# Antibody recognition of a Bowmanella N-acetyltransferase

A tryptophan on one of its helices marked the site studied on this N-acetyltransferase from Bowmanella. Other aromatic side chains lay nearby, along with glutamines and glutamates. The binder was an antibody Fv, with heavy (HC) and light (LC) chains each numbered sequentially from its first residue.

Target sequence: MDIRIRPYRADDVEPLYEAVRSSVVHLSTWLPWCSEAYACEDAKAWVQGAANAWQEGSDYRFVIVDRQSGRLLGGVGLNQITEQHKVGCLGYWVRSDAVGQGIAKRAAQLALNYGFTQLGLMRIEILVLVNNLASNKVAVSLGGRLEALQRNKLYHQGQLCDANCYAVIPQDLSL

Starting design: VH: EVQLQQSGPVLVKPGASVKISCKASGYTFTDHRMHWVRQSNGKSLEWIGRINPKTGLASYKHNFKDKASLTVDKSSSTAYMELHSLTSEDSAVYYCARAPLSYWGQGTTLTVSS VL: QAVVTQESALTTSPGETVTLTCRSSTGAVTEISNANWVQEKPDHLFTGLIAGASTRLPGVPARFSGSLIGDKAALTITGAQTEDEAIYFCALLWKLQKVFGGGTKLTVL

Computed backbone of the complex, before any changes:
Amino acid sequence: MDIRIRPYRADDVEPLYEAVRSSVVHLSTWLPWCSEAYACEDAKAWVQGAANAWQEGSDYRFVIVDRQSGRLLGGVGLNQITEQHKVGCLGYWVRSDAVGQGIAKRAAQLALNYGFTQLGLMRIEILVLVNNLASNKVAVSLGGRLEALQRNKLYHQGQLCDANCYAVIPQDLSL
Amino acid sequence: EVQLQQSGPVLVKPGASVKISCKASGYTFTDHRMHWVRQSNGKSLEWIGRINPKTGLASYKHNFKDKASLTVDKSSSTAYMELHSLTSEDSAVYYCARAPLSYWGQGTTLTVSS
Amino acid sequence: QAVVTQESALTTSPGETVTLTCRSSTGAVTEISNANWVQEKPDHLFTGLIAGASTRLPGVPARFSGSLIGDKAALTITGAQTEDEAIYFCALLWKLQKVFGGGTKLTVL
């Protein structure tokens, strides 16, 4: 499947809601922002906030789309930007009916390239719940170096959870 | 209505420092970054830097890193730019502009005269 | 370093459609270049028109639109008016900075 990433548009609200809603069982297992309570208002707020965040330089949020059909497949983004240190954090998710096709890795590669070449970041971190074996494998496949186990790092399903911190720098990608 | 009111024109001698203010009103000051831009002799605009008023942290174009210092005062909703070691080449009109370059101050004319 | 290039001057007439362009020395201007358009009217009056290449900012007349055409950002004025005579600056995101073009002087005769 040939994919691309692009900034959110106003008409992405409904496709985003549908993608997340149809994927709640899978996404809520690992992603703190997703639960059975996910509503259309959450998708609207995310899409509206994406344009503002992009303009403010606080977050760079992309949709993942099928290049041929334009179907929304997931999200990828760079957040927690520390401009003076040139550091950011990578997040991604793929809709349940599109998993297992290397989409997360390919979208994350595109976002890393944007962060290093277009934004001039010098380090991008990937935080993954310790028990999320699939996401840990993706982080390694992106060239991420495991640098720390961070205790009580993420609040998820009513509990503080440990996370693995992977980091990628431009040398890891021959940039 | 969003307004950015800048301090008045300044005439100084070479080597001086000056502090330009930009008082914001009509919105929540900490919700938007503030850009600083200059225009020399009616020529193209030059981006100096921006500050996140929520954190007080700023970033600068490389050639302004030692020339400019950006700060904020949250209690007065005011952004400041201090310019150091002024030369005649720093004579310009200086603007604050709220992200995403939507609302601009009226400009502060700086003249550095020997 | 990125250099942003705009037409130095353009002339149009009331009621006509005119398009200003903005190109980058670093490659094609795309959605991720996050183009801004800003209007300067006489006496240093600056107003933001477009952000994110195509998003019209609050209070901006509907005749102003932003787009991407080929490898460039574009500002189109559909049905130009005499009060649209101004200098128009493009700014692009590069290395977490805003890089301004030289500005386009639009004359409406």
């Amino acid at each position: 499947m040939d994919i691309r990433i692009r900034p959110y548009r106003a008409d992405d609200v409904e496709p985003l809601y549908e993608a997340v809603r149809s994927s709640v069982v899978h996404l809520s297992t690992w992603l703190p922002w997703c639960s059975e309570a996910y509503a259309c208002e959450d998708a609207k707020a995310w899409v509206q906030g994406a344009a503002n965040a992009w303009q403010e330089g606080s977050d760079y949020r992309f949709v993942i789309v099928d290049r041929q059909s334009g179907r929304l497949l997931g999200g990828v983004g760079l957040n927690q930007i520390t401009e003076q240190h040139k550091v950011g954090c990578l997040g991604y998710w793929v809709r349940s009916d599109a998993v297992g096709q290397g989409i997360a890795k390919r979208a994350a590669q595109l976002a890393l390239n944007y962060g290093f070449t277009q934004l001039g970041l010098m380090r991008i971190e990937i935080l993954v719940l310790v028990n999320n074996l699939a996401s840990n494998k993706v982080a390694v496949s992106l060239g991420g170096r495991l640098e720390a186990l961070q205790r009580n790092k993420l609040y998820h399903q009513g509990q503080l959870c440990d996370a693995n911190c992977y980091a990628v720098i431009p040398q890891d990608l021959s940039l | 209505e969003v307004q950015l009111q800048q301090s008045g024109p300044v005439l100084v001698k070479p080597g001086a420092s000056v502090k330009i203010s930009c008082k914001a009103s009509g919105y929540t000051f900490t919700d938007h970054r503030m850009h600083w831009v200059r225009q020399s002799n009616g020529k193209s605009l030059e981006w100096i830097g921006r500050i996140n008023p929520k954190t007080g942290l700023a970033s600068y174009k490389h050639n302004f890193k030692d020339k400019a210092s950006l700060t904020v005062d949250k209690s007065s909703s005011t952004a400041y730019m201090e310019l150091h070691s002024l030369t005649s080449e720093d004579s310009a009109v200086y603007y604050c502009a709220r992200a995403p370059l939507s609302y601009w101050g009226q400009g502060t004319t700086l003249t550095v005269s020997s | 370093q990125a250099v942003v290039t705009q037409e130095s001057a353009l002339t149009t007439s009331p009621g006509e459609t005119v398009t200003l362009t903005c190109r980058s020395s670093t490659g094609a201007v795309t959605e991720i270049s996050n183009a801004n358009w800003v209007q300067e009217k006489p006496d240093h009056l600056f107003t933001g028109l477009i952000a994110g290449a195509s998003t019209r900012l609050p209070g901006v007349p509907a005749r102003f639109s932003g787009s991407l055409i080929g490898d460039k950002a574009a500002l189109t004025i559909t049905g130009a008016q005499t009060e649209d005579e101004a200098i128009y600056f493009c700014a692009l995101l590069w290395k977490l900075q805003k890089v301004f073009g030289g500005g386009t002087k639009l004359t409406v005769l």

All structures were modelled, and every effect on binding was predicted from those models rather than measured.

At the start, the HC faced the target's acidic E56 and E83, while the LC lay against P7, W54, Q55, Y60, Y114 and L119. Residues without a chain label belong to the target. Each trial was compared with the working design, the best one found up to that point.

## Trial 1: L to F at LC position 96

Changing L to F at LC position 96 gave a much poorer predicted binder. This CDR-L3 leucine had packed against Y60 and L119, and the variant could not be placed on the target with confidence. Phenylalanine is also hydrophobic, but its rigid ring may have been too large for the space.

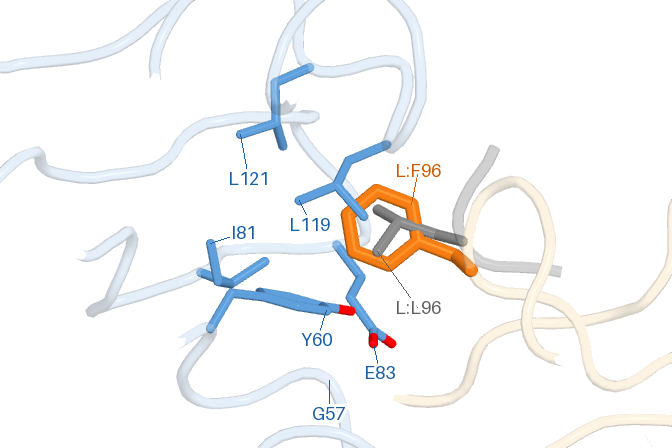
LC L to F at position 96 near Y60 and L119, with the old side chain in gray, the new one in orange and target residues in blue. Dashes in these pictures mark polar contacts in a single prediction; a bond that most other predictions lack is treated as absent in the text.

## Trial 2: R to K at HC position 33 and L to V at HC position 57

With R to K at HC position 33 and L to V at HC position 57, the antibody was a far poorer predicted binder. In CDR-H1, R33 of the HC had hydrogen bonded to E56, packed against E56 and S58, and formed a salt bridge with E83. HC L57, in CDR-H2, had only grazed Q84. No reliable pose emerged. Lysine keeps the charge but offers fewer hydrogen-bonding directions, a plausible cost, although the substitutions were not separated.

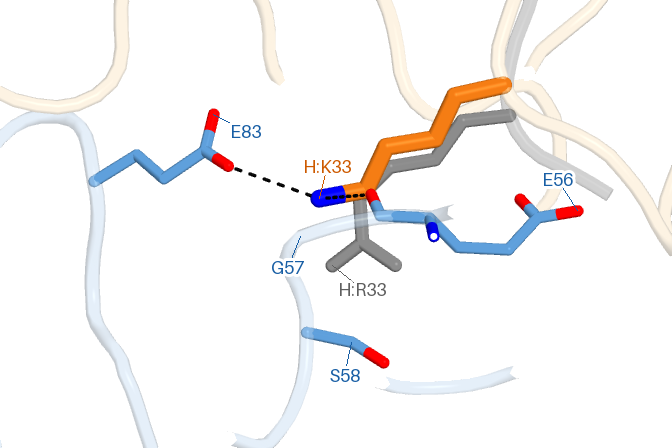
HC R to K at position 33, with E56, S58 and E83.

## Trial 3: K to R at LC position 95 and L to F at LC position 96

Combining K to R at LC position 95 with L to F at LC position 96 produced a much poorer predicted binder, with no dependable pose. LC K95 had hydrogen bonded to the backbone of T117 and, through its own backbone, to that of Q118. Phenylalanine alone had already been damaging, so the result showed only that arginine did not rescue it.

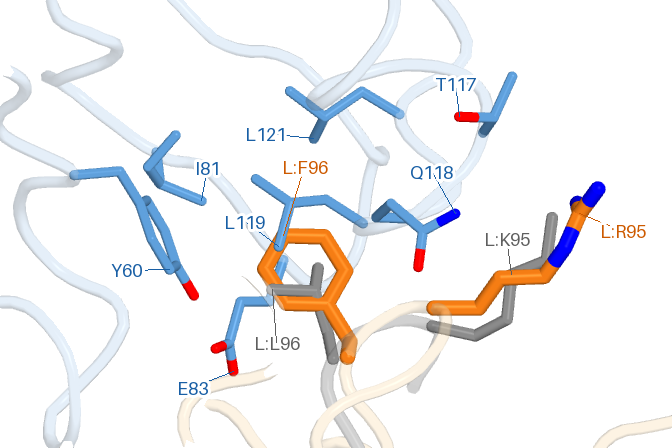
LC K to R at position 95 and L to F at position 96, beside Y60, T117, Q118 and L119.

## Trial 4: L to I at LC position 93

The substitution of L to I at LC position 93 made a far poorer predicted binder. The CDR-L3 leucine had rested on Y60, and the variant's placement was uncertain. Isoleucine has the same volume but branches closer to the backbone, which suggested that shape mattered here as well as hydrophobicity.

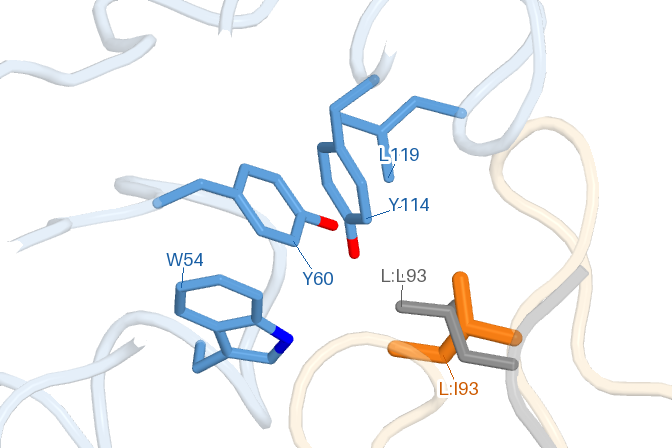
LC L to I at position 93, with W54, Y60, Y114 and L119.

## Trial 5: L to M at HC position 57 and W to Y at LC position 94

Together, L to M at HC position 57 and W to Y at LC position 94 yielded a poorer predicted binder. The original residues had only brushed the target, HC L57 at Q84 and LC W94 at Q118. Such light contacts did not explain the decline, and the variant had no trustworthy pose to inspect.

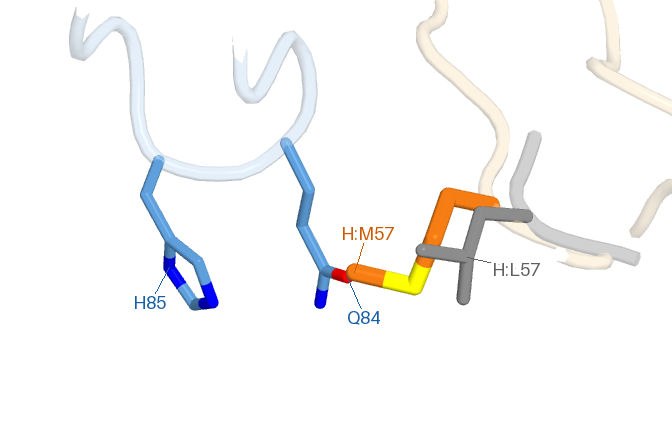
HC L to M at position 57, near Q84 and H85.

## Trial 6: N to Y at LC position 34

After N to Y at LC position 34, the design was a much poorer predicted binder. This CDR-L1 asparagine had packed on W54 while hydrogen bonding to Q55, tasks that suit a compact amide. No convincing pose was found for tyrosine, which probably needed more room and would have carried its polar group well beyond the amide's position.

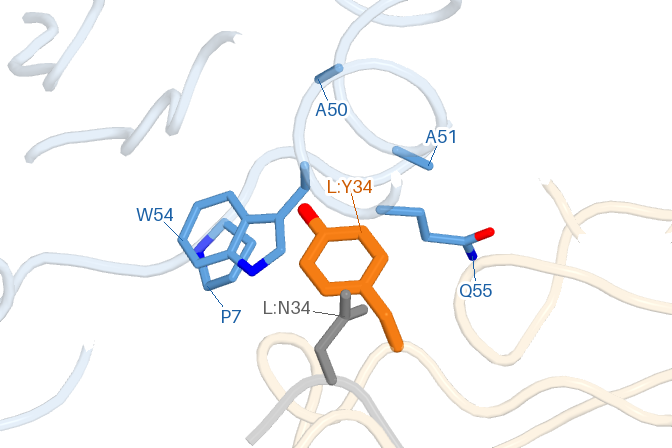
LC N to Y at position 34, beside W54 and Q55.

## Trial 7: N to Y at HC position 52

Changing N to Y at HC position 52 gave a better predicted binder, which became the working design. Neither residue at this CDR-H2 position touched the target consistently. Elsewhere, LC E31 gained a salt bridge with R4, and LC L93 began to pack on L119. The tyrosine may have acted indirectly, through loop shape or the seating of the antibody, but the contacts did not establish how.

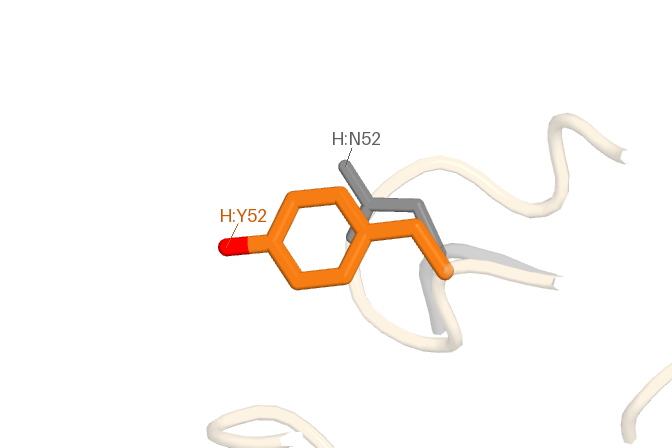
HC N to Y at position 52, with no target residue close enough to be drawn.

## Trial 8: R to N at HC position 33 and T to W at LC position 55

The pairing of R to N at HC position 33 with T to W at LC position 55 was a far poorer predicted binder. In the working design, HC R33 had formed salt bridges with E56 and E83, whereas LC T55, in CDR-L2, had scarcely reached Q55. The variant lacked a reliable pose. Asparagine gave up both charge and reach, consistent with a need for arginine, but the bulky tryptophan could also have interfered.

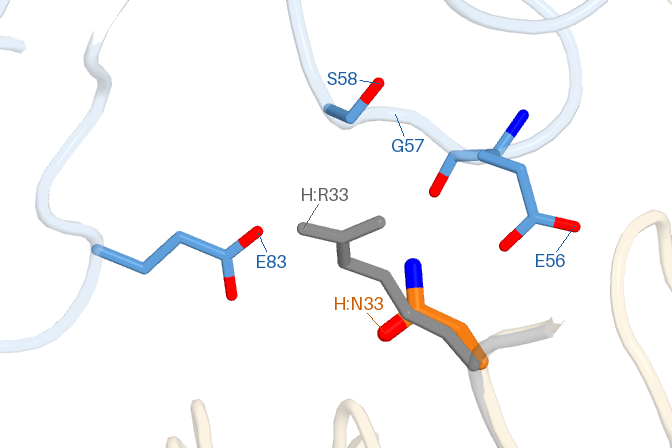
HC R to N at position 33 near E56 and E83, with the variant laid onto the earlier design's pose.

## Trial 9: R to Y at HC position 50

A much poorer predicted binder resulted from R to Y at HC position 50. The CDR-H2 arginine had made a salt bridge with E83, which a neutral tyrosine cannot reproduce. Although the variant could not be confidently placed, the result suggested that this acidic loop residue favored a positive partner here.

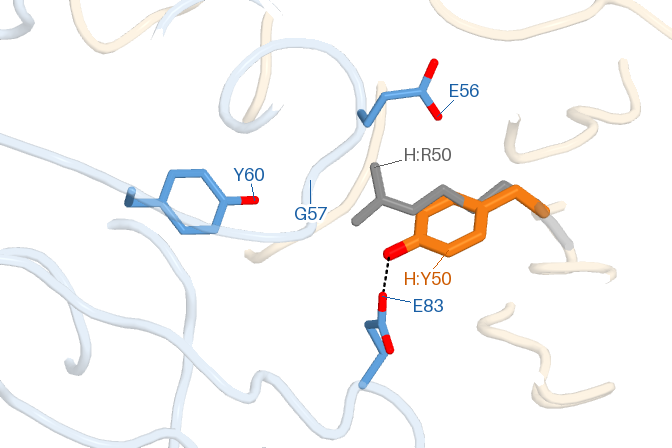
HC R to Y at position 50, with E56, Y60 and E83.

## Trial 10: W to N at LC position 94 and L to V at LC position 96

Substituting W to N at LC position 94 and L to V at LC position 96 left a far poorer predicted binder, its pose unresolved. LC W94 had by then packed on Q118, and LC L96 had added a backbone hydrogen bond with L119 to its packing on Y60 and L119. Both replacements were smaller, so either might have left a gap. Alongside the phenylalanine result, this hinted at a narrow size preference at LC position 96.

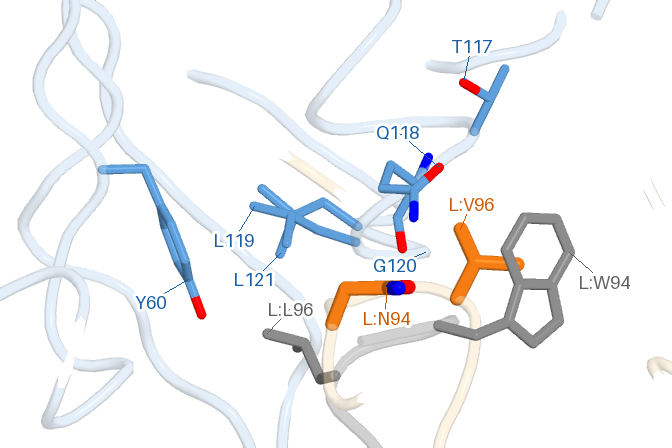
LC W to N at position 94 and L to V at position 96 near Y60, Q118 and L119, with the variant laid onto the earlier design's pose.

## Trial 11: P to S at HC position 100 and I to Y at LC position 32

With P to S at HC position 100 and I to Y at LC position 32, the antibody became a better predicted binder, and both substitutions were kept. The CDR-H3 serine packed on Q55, as proline had. In CDR-L1, isoleucine had touched P7, W54 and Y114. Tyrosine gave up W54 but reached I5 and F62, hydrogen bonded to the I5 backbone, and retained P7 and Y114, including its own backbone's hydrogen bond to Y114.

Elsewhere, HC R33 engaged E56 more fully and LC N34 regained its hydrogen bond to Q55, while LC E31 lost its salt bridge with R9. Wider coverage of the hydrophobic patch was a plausible benefit, but neither substitution could be credited alone.

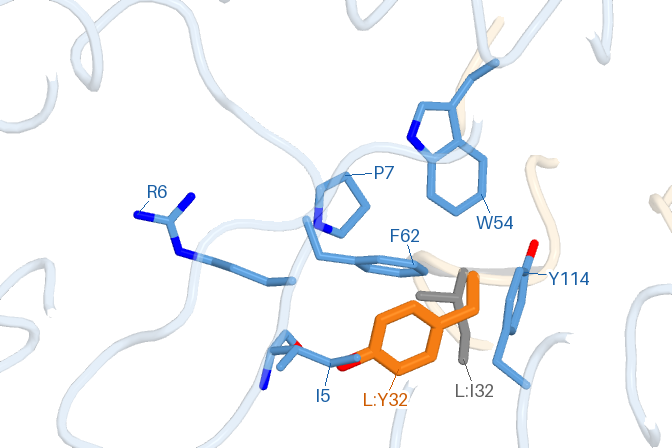
LC I to Y at position 32, among I5, P7, W54, F62 and Y114.

## Trial 12: H to F at HC position 32

The variant carrying H to F at HC position 32 was a much poorer predicted binder and had no credible pose. The CDR-H1 histidine had both packed on E56 and hydrogen bonded to it. Phenylalanine keeps a ring but has no side-chain donor, so it probably left the carboxylate less well satisfied.

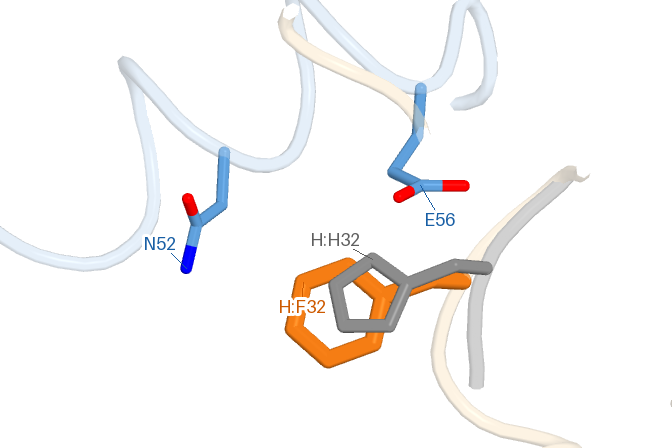
HC H to F at position 32, near the target's N52 and E56.

## Trial 13: K to R at LC position 98

From K to R at LC position 98 came a better predicted binder and a new working design. The CDR-L3 lysine had grazed Q55, and arginine lightly touched both W54 and Q55. The salt bridge between LC E31 and R9 also returned. A flat guanidinium group can sit well beside rings and amides, but these contacts were too faint to explain the gain securely.

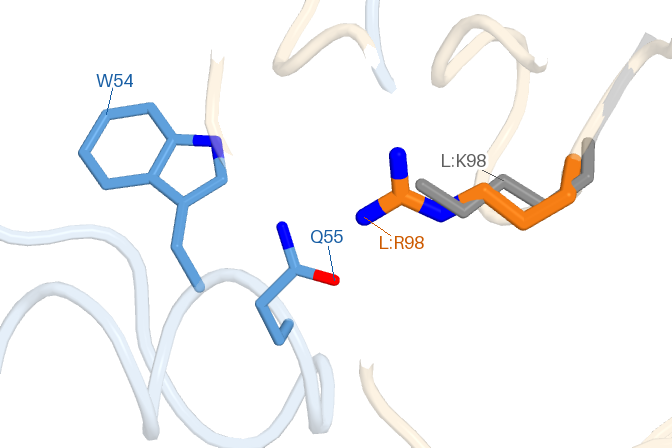
LC K to R at position 98, with W54 and Q55.

## Trial 14: N to M at LC position 34 and A to I at LC position 51

Introducing N to M at LC position 34 and A to I at LC position 51 made a poorer predicted binder. Methionine packed on W54 and Q55 but lost the asparagine's hydrogen bond to Q55. The framework isoleucine touched Q55, as alanine had, and LC W94 no longer packed on Q118. Together with the earlier tyrosine, this suggested that LC position 34 favored a small polar residue, though isoleucine's bulk may have contributed.

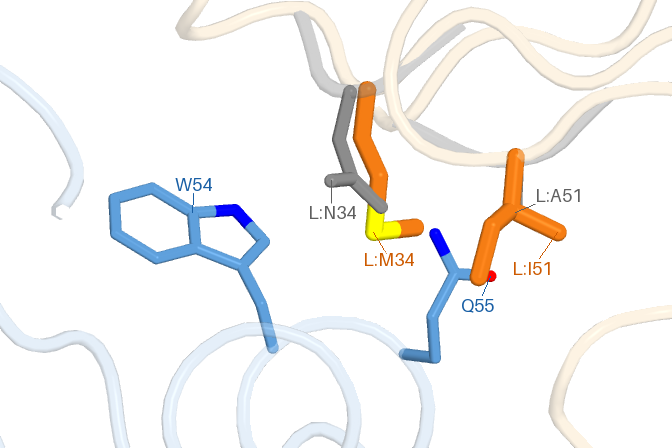
LC N to M at position 34 and A to I at position 51, beside W54 and Q55.

## Trial 15: Y to M at LC position 32

Changing Y to M at LC position 32 produced a better predicted binder, and it was retained. Methionine recovered the contact with W54 while keeping the packing on I5, P7, F62 and Y114 and the backbone hydrogen bond to Y114. The gain came despite losing the hydrogen bond to I5, the salt bridge from LC E31 to R4, and a backbone hydrogen bond from LC L93 to Q118. A long, flexible side chain apparently covered the patch more completely than either isoleucine or tyrosine.

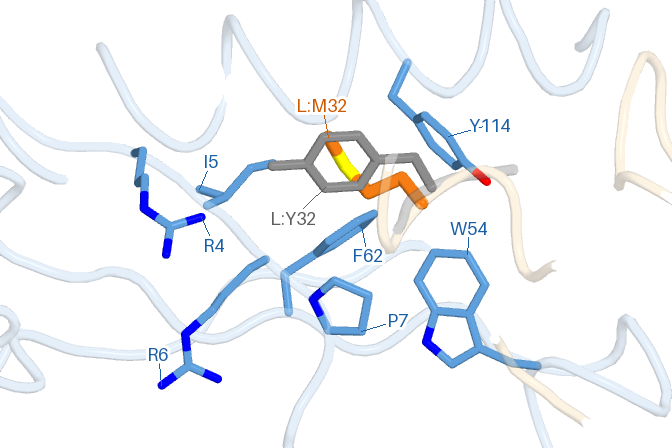
LC Y to M at position 32, among I5, P7, W54, F62 and Y114.

## The final design

The best design overall came from trial 15. It was a far better predicted binder than the start and had a confidently modelled interface. It carried N to Y at HC position 52, P to S at HC position 100, I to M at LC position 32 and K to R at LC position 98.

Final design: VH: EVQLQQSGPVLVKPGASVKISCKASGYTFTDHRMHWVRQSNGKSLEWIGRIYPKTGLASYKHNFKDKASLTVDKSSSTAYMELHSLTSEDSAVYYCARASLSYWGQGTTLTVSS VL: QAVVTQESALTTSPGETVTLTCRSSTGAVTEMSNANWVQEKPDHLFTGLIAGASTRLPGVPARFSGSLIGDKAALTITGAQTEDEAIYFCALLWKLQRVFGGGTKLTVL

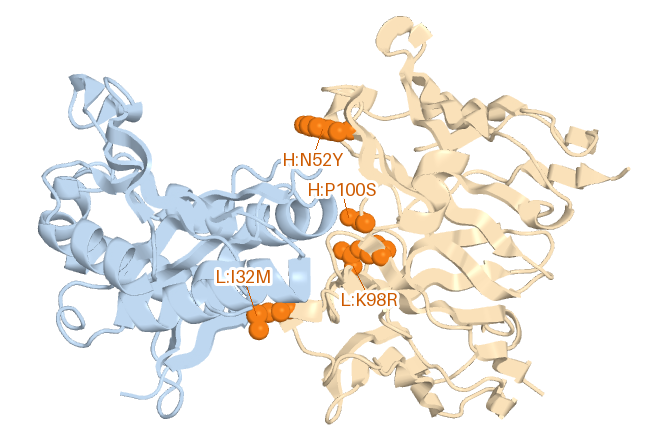
The final complex, with the target in pale blue, the binder in pale orange and side chains that differ from the start as orange spheres.

## What the target favored

Against E56 and E83, the predictions favored positive charge and hydrogen-bond donors: histidine at HC position 32 and arginine at HC positions 33 and 50. On the hydrophobic surface they favored a close fit, with flexible methionine at LC position 32 spanning I5, P7, W54, F62 and Y114, and leucines at LC positions 93 and 96 against Y60 and L119. A small amide at LC position 34 suited W54 and Q55. HC Y52 and LC R98 helped for less evident reasons, and HC S100 was never tested alone.

The predictions argued against removing the polar partners of the glutamates, crowding Q55 with larger side chains, and treating the CDR-L3 leucines as interchangeable with other hydrophobic residues.